The target was a Bacillota RNA polymerase sigma-24 subunit of the ECF subfamily, or possibly one domain of it.

Target sequence: MAETVVAPDEAGLVERAGHDPEAFLELYNRHVNGLYRFAFYRLGNREEAEDAVSQTFLQAMRYLDRYEQRGIPFRHWLYRIAAGVISRAADYRRREIPLTAGRFDTGTGDPEALPERLDLAALLRTLPATQQEVLVLRYVQDLSLREVAQITGRSEGAVKQLAWRGLRTLRERMGIGGPQG

The site was an almost entirely helical surface bearing aromatic, aliphatic and charged side chains. The binder was a 124-residue nanobody (VHH) that met this surface with all three CDR loops. Residues were numbered sequentially along each chain, without an antibody numbering scheme.

Starting nanobody: QVQLVESGGGLVQPGGSLRLSCAASGFTVNQLGSGWFRQDPGKEREFVAALSWSGSSTAYADSVKGRFTISRDNAKNTLYLQMNNPKPEDTAVYYCARGPLAFLIEGSRFVFYWGQGTQVTVSS

Modelled complex:
């Protein structure tokens, strides 16, 4: 049974954060590492992940007065913002790089990139964005189906289906992509 | 308690150079960027330069690009601003700042920690 851990006094911090920089700093400290891990798995680049995290918190601060604690936990609202920021970063990169450059332009393109060894995280980044998001939240962030549903704004059934499709594709690619001797 | 202490300010000739330093102490958060702001009397502090917490990204105000360079020495916990080819309009009190990179770029209202400032005067 996955237990949702509610940090003590987080509701109080959120109420004060619009007027109290120390309260907002505490919210930042609590969540920055988890958000960075989420962004890094999705973007594969330290610079882009750090930027996504900082943009997420900037948006959270700008729209804090629109957050309603009765809807979803602050953490899940924050991750919802992060998912949007990450999606826009991934889409922007796709528009800047011609699609004819390769079938799977993973965003490295650097001829000095690390060896061609299969990297599960890199393979995950080849999936449709919604499948990446669900898989990372579910299996890297170890969130329950309900929590992922709240973050993505989808039903639990839709989350299950997206995860199943993503895992199926990954299994197929690992079975096909084995190294040749 | 986080403290930021700037040093290295003073008088400099146009076309010369000056290096500002900011020693940080008491810092317990690892995921904050570092930056420099400057302020004329009666005006808000304006962004000059920032460095991401990892050191992989920098940002500069258009007015200082190509002339100023932000860097740091992690072993000394010290941030630097190398000011090359300063102009009279660069005269200001310079402040060290900490916050997420996007916050620093957005402006002075979103800075988490400030230093006390050091005066830089570029002779006319």
């Amino acid at each position: 049974m996955a237990e949702t851990v509610v940090a003590p006094d987080e509701a109080g911090l959120v109420e004060r954060a619009g007027h109290d920089p120390e309260a907002f700093l505490e919210l930042y400290n609590r969540h920055v590492n988890g958000l960075y891990r989420f962004a890094f798995y999705r973007l594969g680049n330290r610079e882009e992940a750090e930027d996504a995290v900082s943009q997420t918190f900037l948006q959270a601060m700008r729209y804090l007065d629109r957050y309603e604690q009765r809807g979803i936990p602050f953490r899940h609202w924050l991750y919802r913002i992060a998912a949007g920021v990450i999606s826009r970063a991934a889409d922007y990169r796709r528009r800047e790089i011609p699609l004819t450059a390769g079938r799977f332009d993973t965003g490295t393109g650097d001829p000095e990139a690390l060896p061609e060894r299969l990297d599960l995280a890199a393979l995950l980044r080849t999936l449709p964005a919604t499948q990446q998001e669900v898989l990372v939240l579910r299996y890297v962030q170890d969130l329950s189906l309900r929590e992922v549903a709240q973050i993505t704004g989808r039903s639990e059934g839709a989350v299950k289906q997206l995860a199943w499709r993503g895992l199926r594709t990954l299994r197929e690619r690992m079975g096909i992509g084995g190294p040749q001797g | 308690q986080v403290q930021l202490v700037e040093s290295g300010g003073g008088l400099v000739q146009p076309g010369g150079s000056l290096r500002l330093s900011c020693a940080a102490s008491g810092f317990t958060v690892n995921q904050l960027g570092s930056g420099w702001f400057r302020q004329d009397p009666g005006k808000e502090r304006e962004f000059v330069a920032a460095l991401s917490w990892s050191g992989s990204s920098t940002a500069y105000a258009d007015s200082v690009k190509g002339r100023f360079t932000i860097s740091r020495d992690n072993a000394k916990n010290t941030l630097y601003l190398q000011m090359n080819n300063p102009k009279p309009e660069d005269t200001a009190v310079y402040y060290c700042a900490r916050g997420p990179l996007a916050f620093l770029i957005e402006g002075s209202r979103f800075v988490f920690y400030w230093g006390q400032g050091t005066q830089v005067t570029v002779s006319s």

All structures and outcomes were computed rather than measured, and real binding may differ. Each trial mutated the working design, the best nanobody up to that point, and was compared with it.

## Trial 1

A102->V/F110->L altered CDR3, where A102 lay against target S54, Q55 and L58, and F110 against target M61. Placed in the working design, the pair shifted predicted binding very unfavorably and was discarded. No reliable complex emerged. A branched valine may have crowded the helix beside the alanine, but the mutations were not separated.

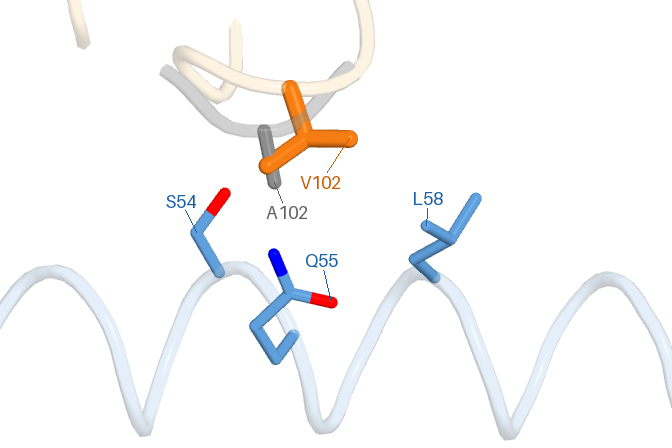
A102->V beside target S54, Q55 and L58, with the old side chain gray, the new one orange and target residues blue. In every panel, a dashed line is a polar contact in that particular model; the discussion ignores those that don't recur across predictions.

## Trial 2

S56->G/E106->L/Y113->D replaced a CDR2 serine touching target E47, a CDR3 glutamate that touched target L58 and formed a salt bridge with R62, and a CDR3 tyrosine resting on target L25. Predicted binding fell sharply, and the variant was dropped. Its placement was uncertain. Leucine could not preserve the salt bridge, and aspartate would be a poor partner for a hydrophobic leucine, so either could have contributed.

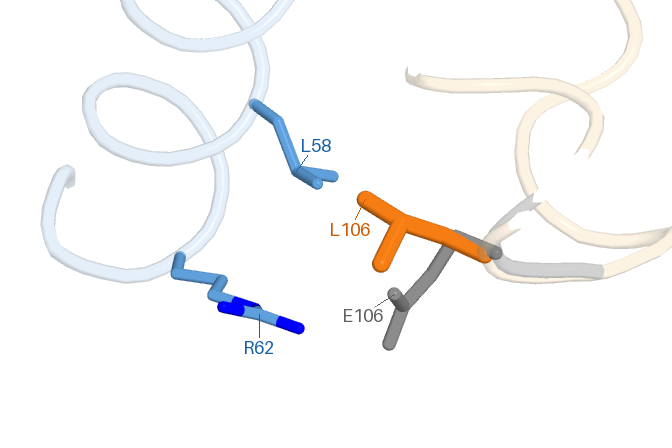
E106->L near target L58 and R62, with the variant laid onto the earlier design's pose.

## Trial 3

A102->T/F103->V changed the alanine beside target S54, Q55 and L58 and the phenylalanine that reached target F24, F57, L58 and M61. The pair was a loss for modelled binding and was not kept. Binder T102 hydrogen-bonded to the backbone of target S54 but lost Q55, while binder V103 only grazed L58 and M61. Valine was probably too short to cover this hydrophobic patch.

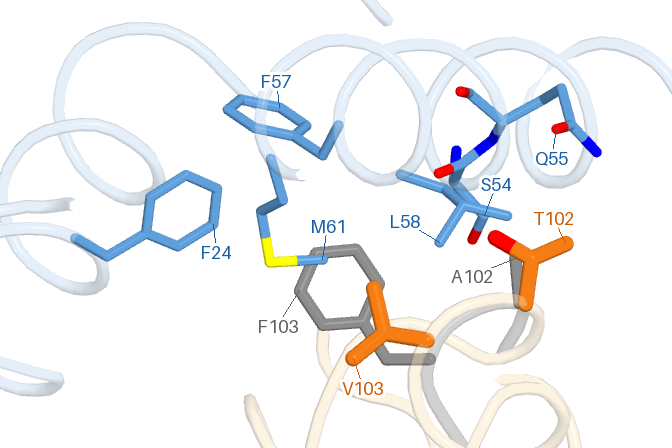
A102->T/F103->V among target F24, S54, Q55, F57, L58 and M61.

## Trial 4

A102->K/E106->W replaced the same alanine and the glutamate paired with target R62. In the working design, these mutations shifted predicted binding unfavorably and were set aside. Binder K102 formed a salt bridge with target D51 and a backbone hydrogen bond to S54, but left L58. Binder W106 lay against target L58 and R62 without a charge to pair. Elsewhere, binder S57 gained a hydrogen bond to target E47, and binder F103 lost M61. The new bonds apparently did not repay the lost interactions.

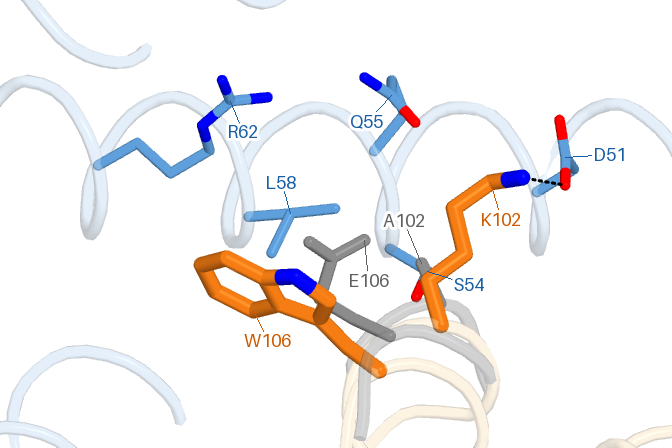
A102->K/E106->W with target D51, S54, Q55, L58 and R62.

## Trial 5

L101->F/Y113->E changed a CDR3 leucine that only brushed target S54 and the tyrosine on target L25. Computed binding went down steeply, and the working design stood. The variant had no dependable binding geometry. As in trial 2, an acid had replaced binder Y113, suggesting that charge was poorly suited beside target L25, although neither trial tested this alone.

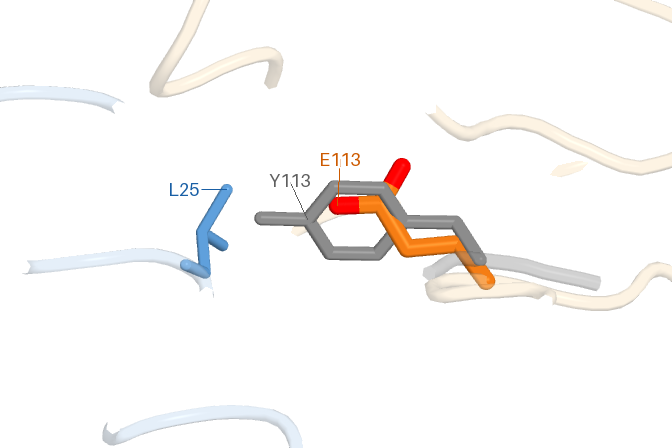
Y113->E beside target L25.

## Trial 6

V29->T/E106->K altered the CDR1 valine touching target N29 and reversed the charge facing target R62. This was a predicted loss for binding and was not carried forward. Binder T29 made only marginal contact with N29, and binder A102 lost target Q55. Binder K106 still touched target L58 but brought a positive charge close to R62, probably turning attraction into repulsion.

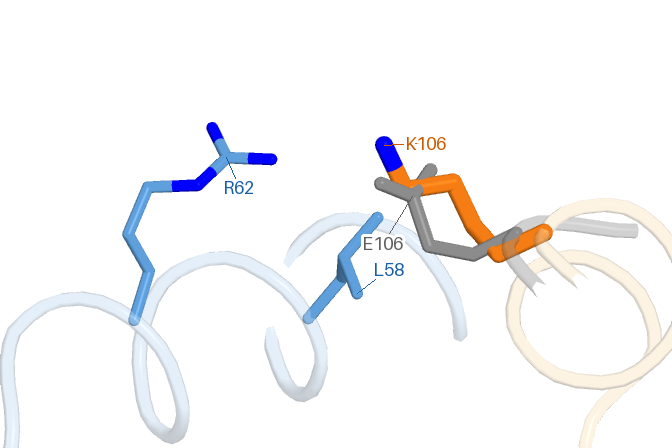
E106->K next to target L58 and R62.

## Trial 7

E106->K/F110->Y combined the same charge reversal near target R62 with a hydroxyl added to the ring touching target M61. The pair shifted modelled binding unfavorably and was rejected. Binder Y110 retained M61, while K106 again sat near R62 and A102 again lost target Q55. Since trials 6 and 7 shared the lysine, repulsion was the simplest explanation for both.

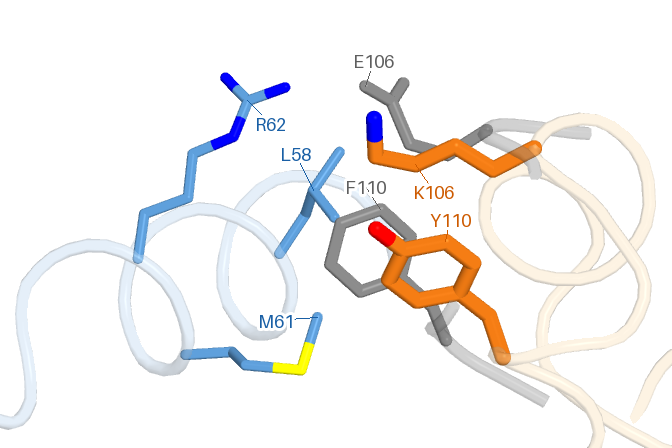
E106->K/F110->Y with target L58, M61 and R62.

## Trial 8

Q31->F/S56->T changed CDR1 and CDR2. Binder Q31 had touched target V32 and hydrogen-bonded to N33 and, through backbone, to Y28; binder S56 had touched target E47. Predicted binding went up, and the variant became the working design. Binder F31 kept the backbone bond and lay across V32, N33 and Y36, while T56 hydrogen-bonded to E47. Binder V29 also gained target L25 and Y28, and binder N30 gained a backbone hydrogen bond to Y28. The ring plausibly suited the nonpolar surfaces of V32 and Y36 and helped seat CDR1, though the threonine may have shared the credit.

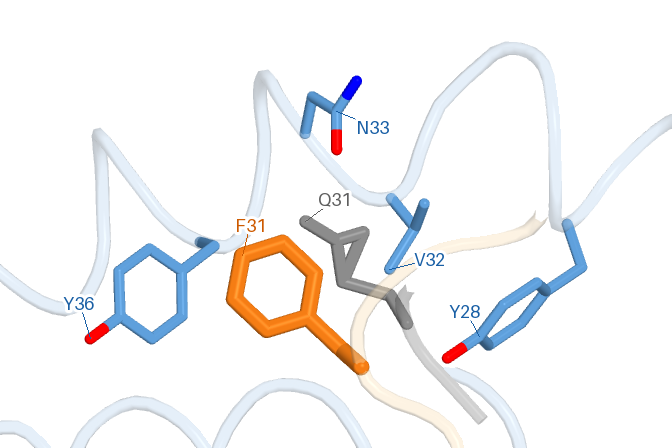
Q31->F against target Y28, V32, N33 and Y36.

## Trial 9

S54->G/F110->L removed a CDR2 serine that hydrogen-bonded to target E50 through both backbone and side chain, and a phenylalanine now touching target L58 and M61. The pair was a gain for predicted binding and was adopted. Binder G54 kept only the backbone bond, L110 merely skimmed L58 and M61, and T56 gained packing against target E47. The contacts did not readily explain the gain, though glycine may have let CDR2 settle more closely. Tolerance of leucine here cast suspicion on A102->V in trial 1.

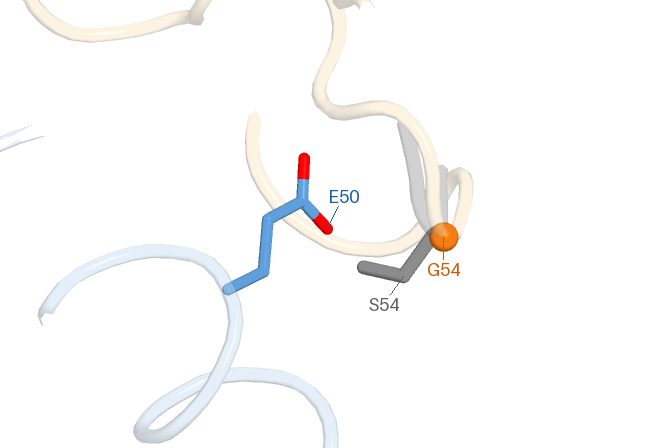
S54->G in the binder, beside target E50.

## Trial 10

V29->K/L32->I/F103->W changed the valine against target L25, Y28 and N29, the CDR1 leucine against target Y28, and the phenylalanine against target F24, F57 and L58. Together they shifted predicted binding very unfavorably and were discarded. No trustworthy arrangement was obtained. A charge near L25, altered branching beside Y28 or an oversized ring could each have disturbed the fit.

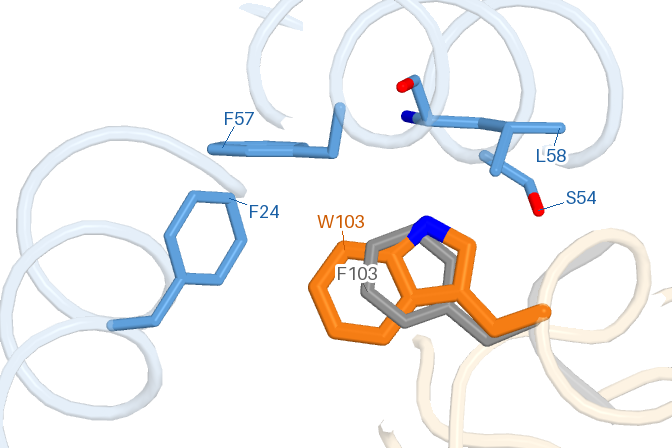
F103->W near target F24, S54, F57 and L58.

## Trial 11

P100->Q/L110->G/Y113->R replaced the CDR3 proline touching target Y28 and S54, the leucine skimming target L58 and M61, and the tyrosine on target L25. Modelled binding dropped markedly, and none was retained. The nanobody could not be placed reliably. Losing proline and adding glycine may have loosened CDR3, and position 113 had again received a charge, this time positive.

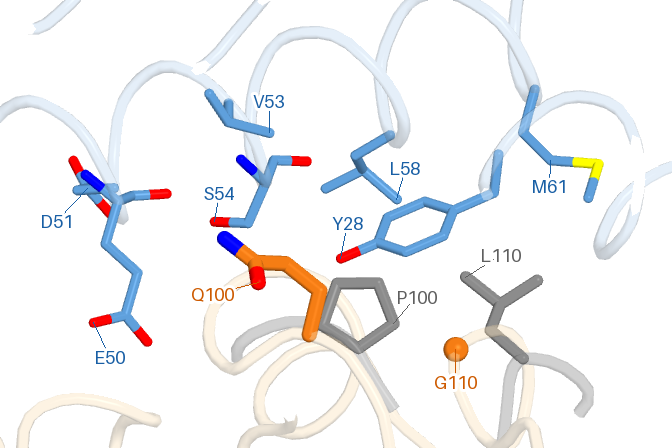
P100->Q/L110->G near target Y28, S54, L58 and M61, with the variant laid onto the earlier design's pose.

## Trial 12

F103->I/G107->L/L110->F reshaped CDR3. Binder F103 had touched target F24, F57 and L58, G107 had made no consistent contact, and L110 had lightly touched L58 and M61. The set was a predicted gain for binding and became the working design. Binder I103 kept F24 and L58 but gave up F57, L107 covered L58 and M61, and the restored F110 reached target G18, F24 and M61. The three side chains seemed to share the hydrophobic patch, which could explain why a smaller residue at 103 was accommodated here, unlike in trial 3.

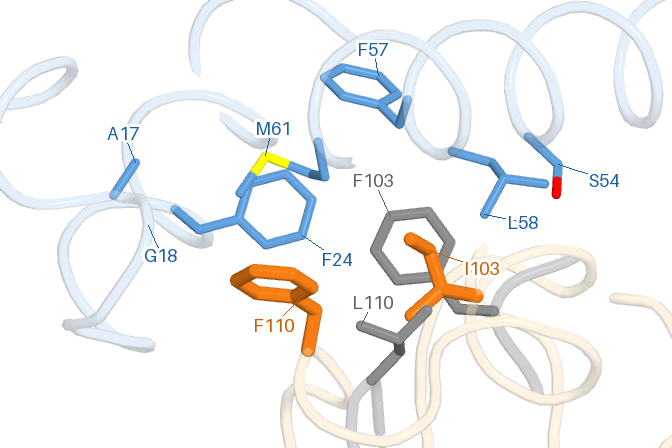
F103->I/L110->F with target G18, F24, F57, L58 and M61.

## Trial 13

V29->I/L101->F enlarged the valine against target L25, Y28 and N29 and the leucine brushing target S54. The pair left predicted binding about where it was and was not adopted. Both new side chains had the same partners as before, so the extra bulk apparently found little to cover. Binder S57 gained a hydrogen bond to target E47 as T56 lost its packing there. Tolerance of F101 pointed toward Y113->E in trial 5, albeit in a different background.

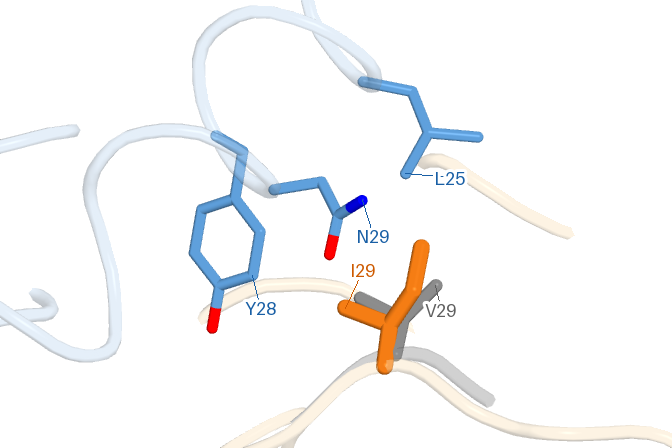
V29->I beside target L25, Y28 and N29.

## Trial 14

F31->Q/T56->S/L107->G restored starting residues in place of the ring on target V32 and Y36, the threonine on target E47, and the leucine on target L58 and M61. Computed binding went down, and the reversions were dropped. Binder Q31 kept V32 and the backbone bond to target Y28 but lost Y36, G107 had no stable partner, and binder V29 lost target L25. Because binder S56 still touched and hydrogen-bonded to E47, reduced nonpolar coverage at 31 and 107 was the likelier cause.

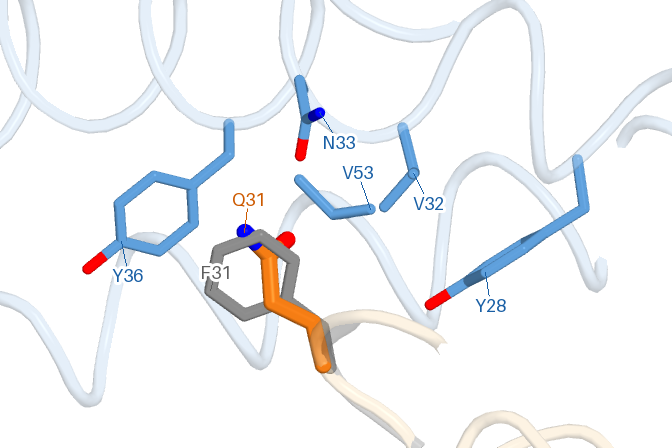
F31->Q near target Y28, V32, N33 and Y36.

## Trial 15

A102->L/F112->H changed the alanine that touched target S54, Q55 and L58, with a backbone hydrogen bond to S54, and the CDR3 ring against target F24, L25 and Y28. The pair was a large predicted loss for binding and was rejected. Binder L102 preserved the alanine's contacts, whereas H112 left F24 and Y28 and touched target P21, E22 and L25. Binder N30 lost its backbone bond to Y28, while binder S57 gained a hydrogen bond to target E47. The more polar histidine probably suited the aromatic patch poorly, although strain from the leucine could not be excluded.

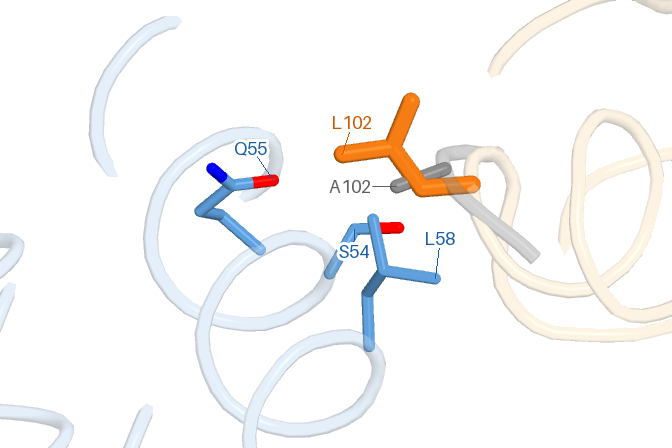
A102->L against target S54, Q55 and L58.

## Trial 16

I103->F/R109->G/F110->V replaced the isoleucine on target F24 and L58, a CDR3 arginine grazing target G18, and the phenylalanine on target G18, F24 and M61. In the working design, they shifted modelled binding very unfavorably and were not kept. Binder F103 reached F24, F57, L58 and M61, but G109 made no lasting contact and V110 scarcely reached M61. Binder W53 lost its packing against target E50, while S57 gained a hydrogen bond to target E47. Losing the ring at 110 may have mattered, yet leucine had been tolerated there in trial 9, so added flexibility at 109 or crowding between binder F103 and L107 may also have contributed.

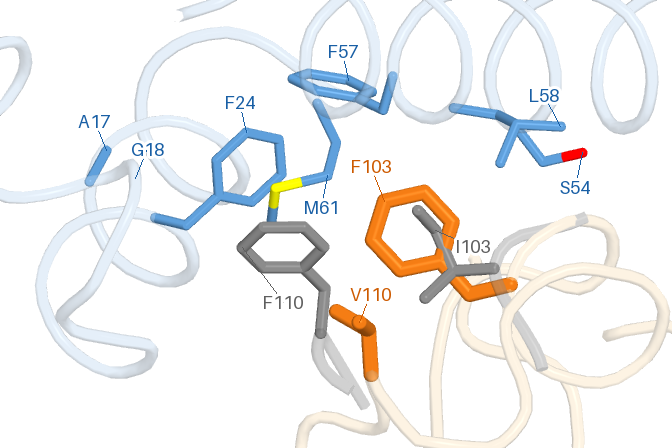
I103->F/F110->V with target G18, F24, F57, L58 and M61.

## Final design and target preferences

The best design was that of trial 12, which differed from the start by Q31->F/S54->G/S56->T/F103->I/G107->L. Its predicted binding was far better than that of the starting nanobody, and its interface was modelled with confidence.

Final nanobody: QVQLVESGGGLVQPGGSLRLSCAASGFTVNFLGSGWFRQDPGKEREFVAALSWGGTSTAYADSVKGRFTISRDNAKNTLYLQMNNPKPEDTAVYYCARGPLAILIELSRFVFYWGQGTQVTVSS

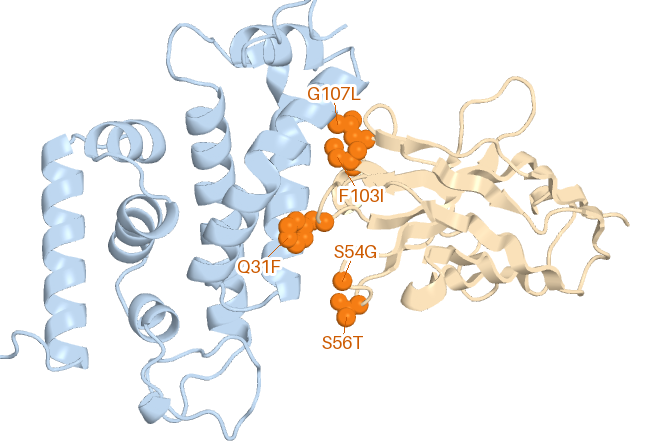
The final complex, with the target pale blue, the binder pale orange and side chains differing from the start as orange spheres.

The predictions favored broad hydrophobic coverage by CDR3: binder I103, L107 and F110 together over target F24, L58 and M61, with aromatic F112 on target F24, L25 and Y28 and Y113 on L25. They also favored binder P100 against target Y28 and S54, a small alanine at 102 beside the helix, and glutamate at 106 opposite target R62.

In CDR1, the models favored valine or isoleucine at 29, phenylalanine at 31 against target V32 and Y36, and backbone hydrogen bonds from binder 30 and 31 to target Y28, which binder L32 also touched. In CDR2, they favored W53 and G54 forming backbone bonds with target E50, and a small hydroxyl-bearing residue at 56 beside target E47.

Predicted binding was poorer in variants with a charge at binder 113, a larger residue at 102, a replacement for E106 (notably lysine), histidine at 112, or valine or glycine at 110. Every trial combined mutations, so these were tendencies rather than isolated effects, with the repeated patterns at 102, 106 and 113 the best supported.